The starting design is a 119-residue nanobody, modelled against helices and an adjoining loop of bacterial holo-[acyl-carrier-protein] synthase. Its CDR2 and nearby framework lie along the helices, while CDR1 and CDR3 reach the loop.

Target sequence: MTIFGTGIDLVEIKRFADVVDRFGERFLKRVFTESELAYCLSRPNFEMHLAARFAAKEAVSKALGTGWGSFSWRDIEVNNDPSGAPKVNLSGGAAKIFAESKGEGMLISISHTKDMAIAQAIIIKGKREEG

Starting design: QLQLVESGGGLVQPGGSLRLSCEASGFSVSRNQMSWYRQAPGKQRELVAFISSNGLTFYADSVKGRFTISRDNAKNTVYLQMNSLRPEDTAIYYCVTVRQEGPRMTKYWGKGTPVTVSS

Every structure and binding change here is computed by a predictive model rather than measured. Residues are numbered sequentially along each chain, without an antibody numbering scheme. Each variant makes one replacement in the current lead, the best binder so far, and is compared with it.

## S52V

The binder's S52, in CDR2, rests against target F46. Does S52V leave binding intact?

Prediction: No, it impairs binding. The variant has no reliable pose, so its contacts are unknown, but a branched valine may need more room than this spot offers. Serine stays.

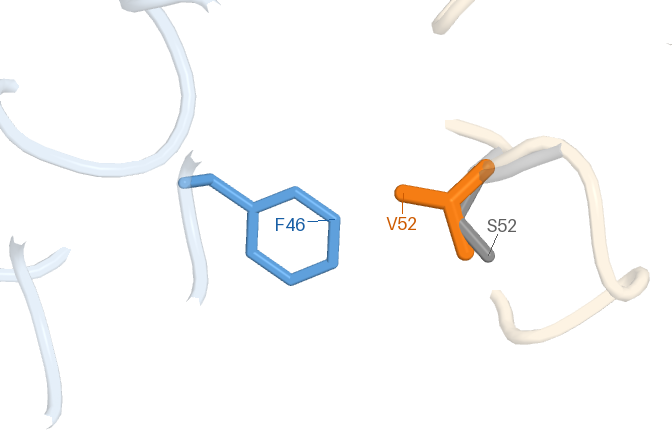
S52V laid onto the current lead's pose beside target F46, with the old side chain gray, the new one orange and the target's residues blue. Each close-up shows one of several predicted models, with close polar atoms joined by dashes; a bond that most other predictions lack is treated as absent in the text.

## V98I

In the binder's CDR3, V98 touches target loop residues R43 and P44. Could you tell me whether V98I improves affinity?

Prediction: No, affinity drops. The binder cannot be placed with confidence. Isoleucine is only one carbon larger, which suggests an already close fit against the loop, and valine is retained.

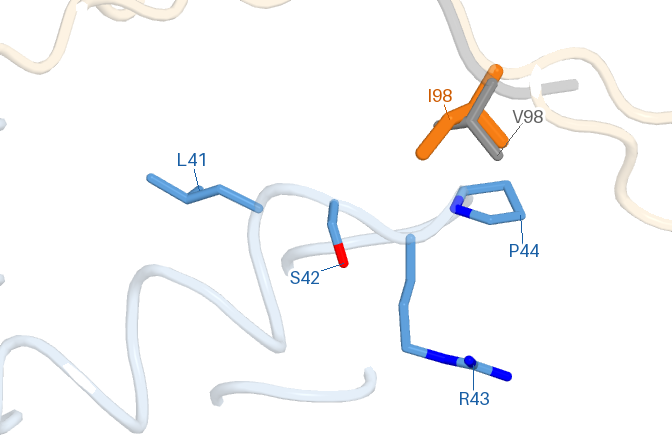
V98I superimposed on the current lead's pose, with target L41, S42, R43 and P44.

## F50Y

The binder's F50, in CDR2, sits against the hydrophobic target pair L41 and F46. Is F50Y likely to gain or lose affinity?

Prediction: Likely to lose affinity. No dependable pose emerges, though tyrosine's hydroxyl could be costly to bury on a greasy surface without a hydrogen-bond partner. The replacement is dropped.

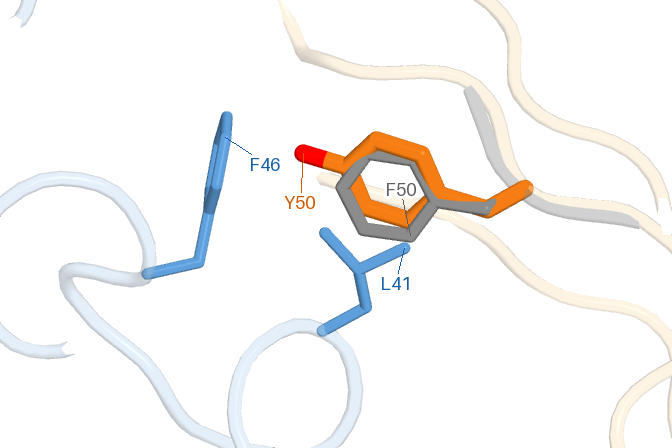
F50Y laid onto the current lead's pose near target L41 and F46.

## F50I

F50I puts a branched aliphatic side chain in place of the same binder ring that meets target L41 and F46. Is binding stronger or weaker?

Prediction: Weaker. The new contacts are uncertain. Since isoleucine is also hydrophobic, the reach and flat shape of phenylalanine probably matter, and F50 remains.

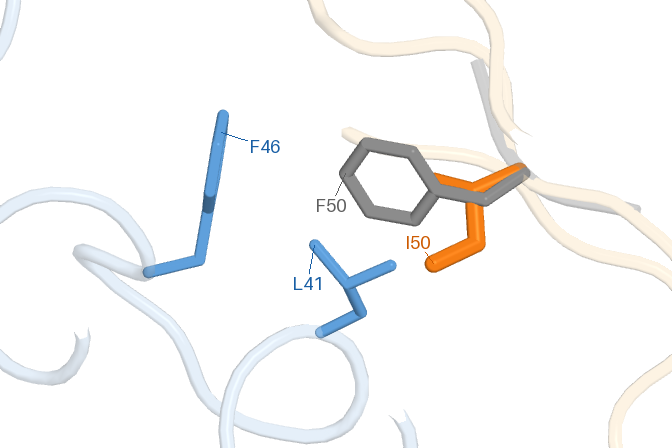
F50I overlaid on the current lead's pose, alongside target L41 and F46.

## L56W

The binder's L56, in CDR2, lies against target G24 and F46. Would L56W be worth keeping for binding purposes?

Prediction: No, binding declines with it. The modelled arrangement is too uncertain to interpret, but tryptophan's rigid double ring may be too bulky for the space leucine fills. Leucine stays.

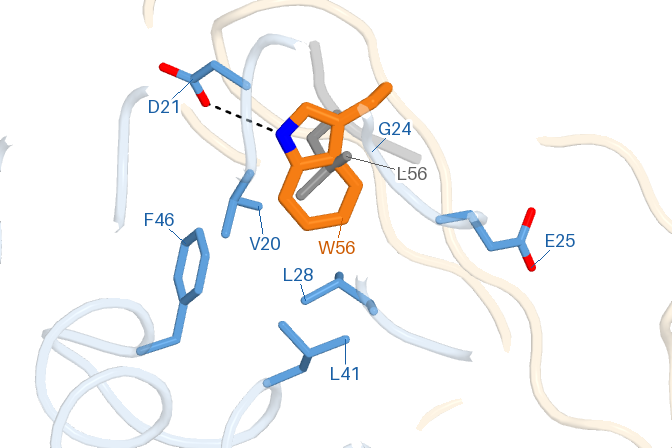
L56W among target V20, D21, G24, E25, L28, L41 and F46.

## Y59A

The backbone of binder Y59, in CDR2, hydrogen-bonds to target E25 and K29. Would Y59A strengthen the binder's grip?

Prediction: No, it weakens the grip. There is no trustworthy pose, and the original contacts do not explain the loss, since alanine offers the same backbone groups. Tyrosine may help hold that backbone in position, and it is kept.

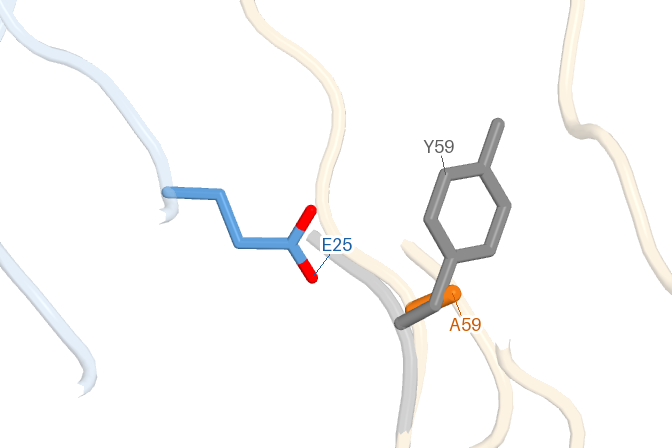
Y59A laid onto the current lead's pose next to target E25.

## S52F

S52F places an aromatic ring where the binder's small CDR2 serine meets target F46. Does it leave binding intact?

Prediction: No, binding suffers. The variant finds no convincing placement. Valine and phenylalanine both fare worse than serine, suggesting a need for small size, a hydroxyl or both. The current lead stands.

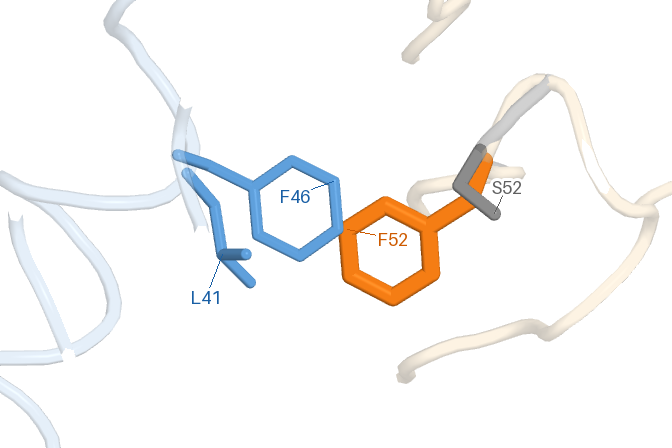
S52F superimposed on the current lead's pose, with target L41 and F46.

## T57S

The binder's T57, in CDR2, only grazes target E25. Could you tell me whether T57S improves affinity?

Prediction: No, affinity falls. The pose is unresolved, and so faint an original contact does not account for the result. Threonine's branching may steady the local strand, as it often does in beta structure. T57 is retained.

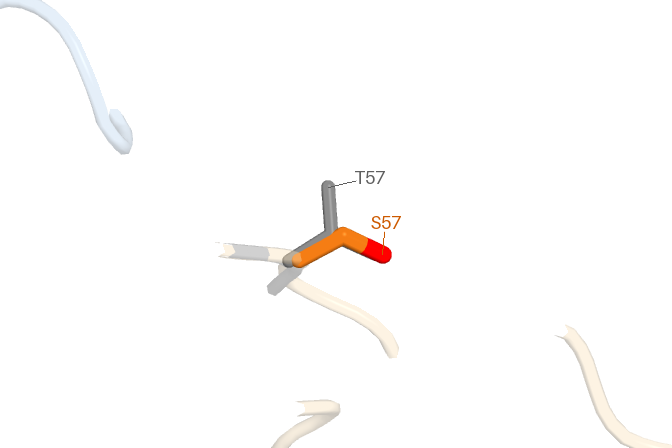
T57S laid onto the current lead's pose, with no target residue close enough to be drawn.

## Q33R

In the binder's CDR1, Q33 hydrogen-bonds to the backbone of target L41 and R43. Is Q33R likely to gain or lose affinity?

Prediction: Likely to lose affinity. No contacts can be assigned reliably. Arginine is longer and would bring positive charge near target R43, either of which might disturb the fit. Glutamine stays.

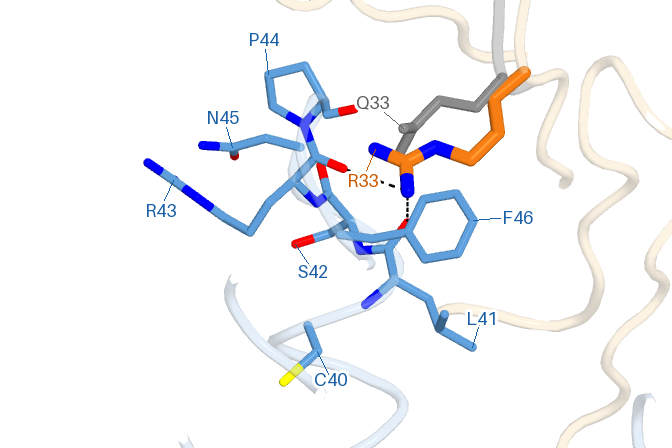
Q33R beside the target stretch from C40 to F46.

## N54K

The binder's N54, in CDR2, makes only marginal contact with target D21. Which word fits binding with N54K, stronger or weaker?

Prediction: Stronger, by a large margin. K54 forms a salt bridge with target D21. Lysine's length and positive charge probably turn a near miss into a useful pairing with this acidic helix residue. The variant becomes the current lead.

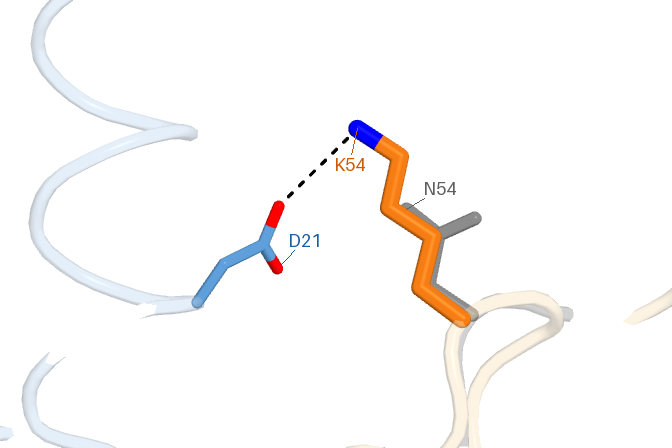
N54K with target D21.

## L56I

In the current lead, now carrying K54, L56 still rests on target G24 and F46. Would L56I be worth adopting?

Prediction: No, binding declines sharply with it. I56 touches target D21 instead of G24 and F46, and binder V98 loses its contact with target R43. Moving the branch closer to the backbone seems to alter how the binder sits. Together with L56W, this points to a need for leucine's particular shape, so L56 stays.

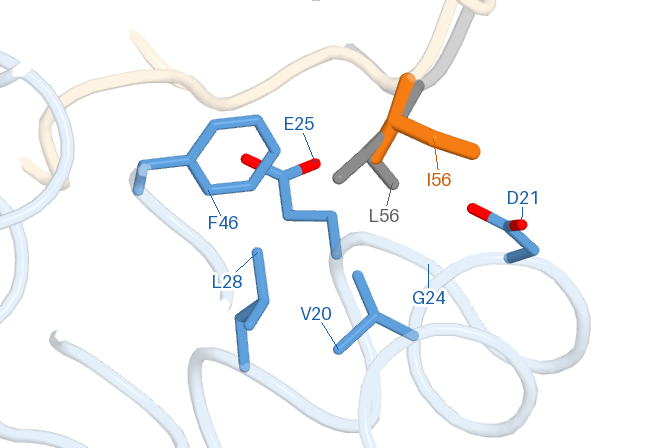
L56I with target V20, D21, G24, E25, L28 and F46.

## Q100S

The binder's Q100, in CDR3, leans on target P44. Would Q100S strengthen the grip?

Prediction: No, it weakens the grip greatly. S100 only brushes target P44 and N45. Serine is still polar, but it appears too short to cover the loop as glutamine does. The replacement is set aside.

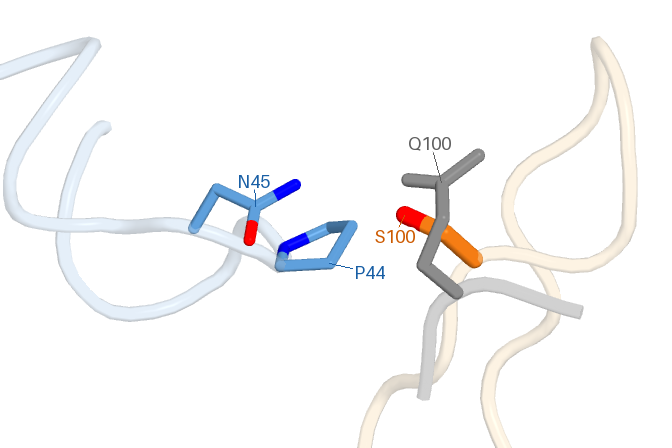
Q100S near target P44 and N45.

## F58I

The binder's F58, in CDR2, contacts target E25, K29, L37 and L41. Does F58I leave binding intact?

Prediction: Yes, and it improves it. I58 keeps target E25 and L41, gives up K29 and L37, and picks up L28. The backbone of binder D61 also gains a hydrogen bond to target E34. The more compact hydrophobic side chain may let this region settle better against the helices. I58 joins K54 in the current lead.

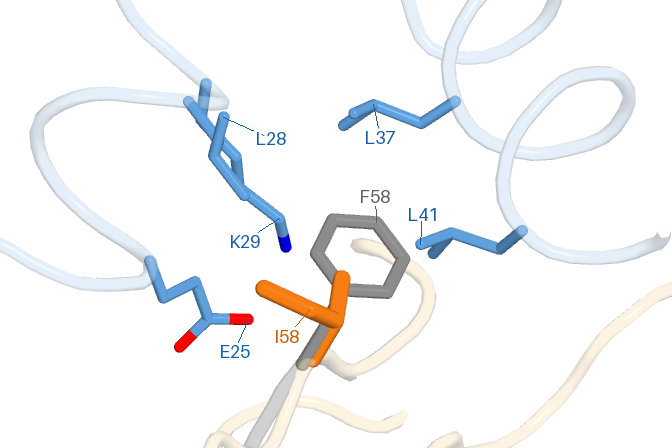
F58I among target E25, L28, K29, L37 and L41.

## F50I with K54 and I58

In this lead, binder F50 continues to cover target L41 and F46. Could you tell me whether F50I improves affinity in this setting?

Prediction: No, affinity drops steeply. Once again the variant lacks a credible pose. The gains elsewhere apparently cannot make up for losing the ring on this hydrophobic patch, and phenylalanine is kept.

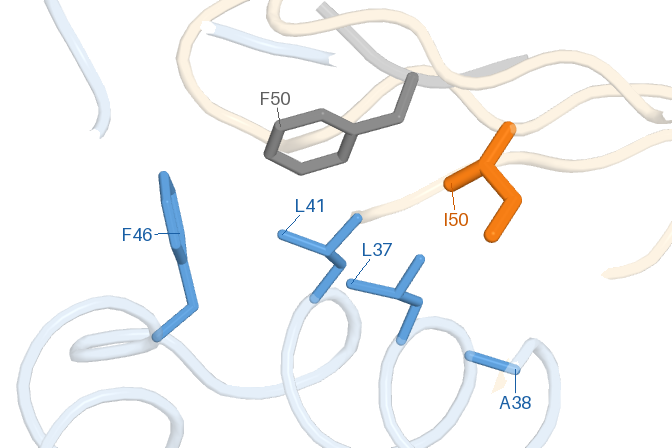
F50I with target L37, A38, L41 and F46.

## M105D

The binder's M105, in CDR3, lies against target R43 and P44. Is M105D likely to gain or lose affinity?

Prediction: Likely to gain a great deal. D105 forms a salt bridge with target R43 while staying against P44, and binder Q100 gains a hydrogen bond to target N45. Aspartate probably suits this spot because it complements the arginine's charge, which neutral methionine cannot do. D105 is carried into the current lead.

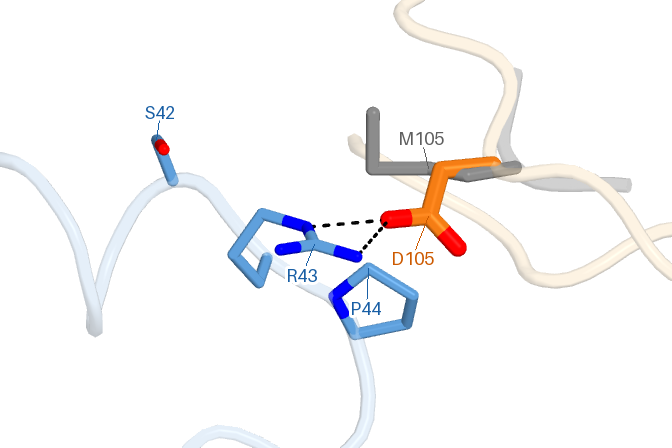
M105D beside target S42, R43 and P44.

## Q33R with K54, I58 and D105

Binder Q33 still hydrogen-bonds to the backbone of target L41 and R43. With Q33R in this lead, is binding stronger or weaker?

Prediction: Much weaker. R33 preserves those hydrogen bonds, but binder L56 loses contact with target F46, and binder V98 with target R43. Accommodating the longer, charged side chain seems to loosen the packing elsewhere. Glutamine remains.

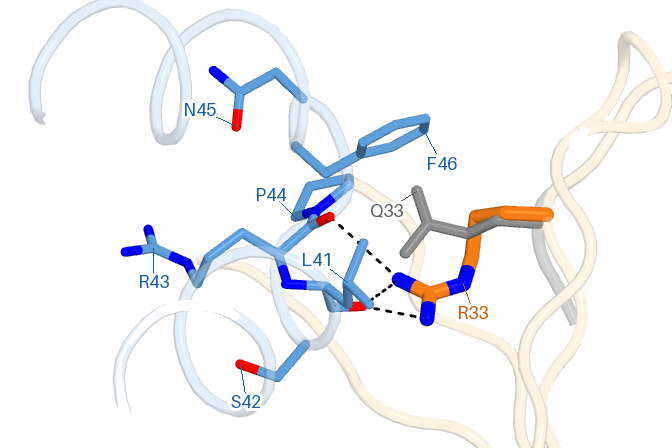
Q33R with the target stretch from L41 to F46.

## What this target wants from a binder

The best design overall is N54K+F58I+M105D. It is predicted to bind far better than the start, with a confidently modelled interface.

Final design: QLQLVESGGGLVQPGGSLRLSCEASGFSVSRNQMSWYRQAPGKQRELVAFISSKGLTIYADSVKGRFTISRDNAKNTVYLQMNSLRPEDTAIYYCVTVRQEGPRDTKYWGKGTPVTVSS

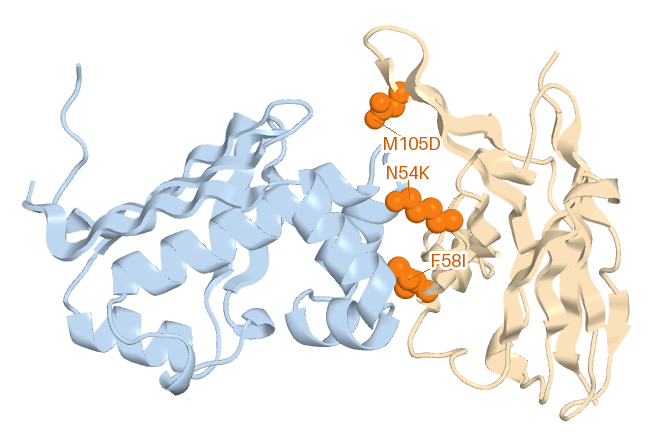
The whole final complex, with the target pale blue, the binder pale orange and the side chains of N54K+F58I+M105D as orange spheres.

The predictions favor a closely fitted hydrophobic center over target L28, L41 and F46. On the binder, that means phenylalanine at 50, leucine at 56 and a compact isoleucine at 58, with a small serine at 52 and framework L47 alongside.

Around that center, they favor complementary charges: binder K54 facing target D21, and binder D105 facing target R43. These replacements bring the largest predicted gains. The binder's framework residues D61 and K64 also form salt bridges, with target K29 and E25 respectively, though no variant tests them.

Along the target loop from R43 to N45, the favored binder has a neutral glutamine at 33 for hydrogen bonds to the target backbone, valine at 98 for close packing, and a glutamine at 100 long enough to reach target P44 and N45. Binder T57 and Y59 are also best retained, possibly as structural support.

The predictions discourage extra bulk at binder positions 52, 56 and 98, arginine at 33, and trimming the side chains at 57, 59 and 100. Chemical similarity is a poor guarantee on this surface, since even F50Y, L56I and V98I are each expected to weaken binding.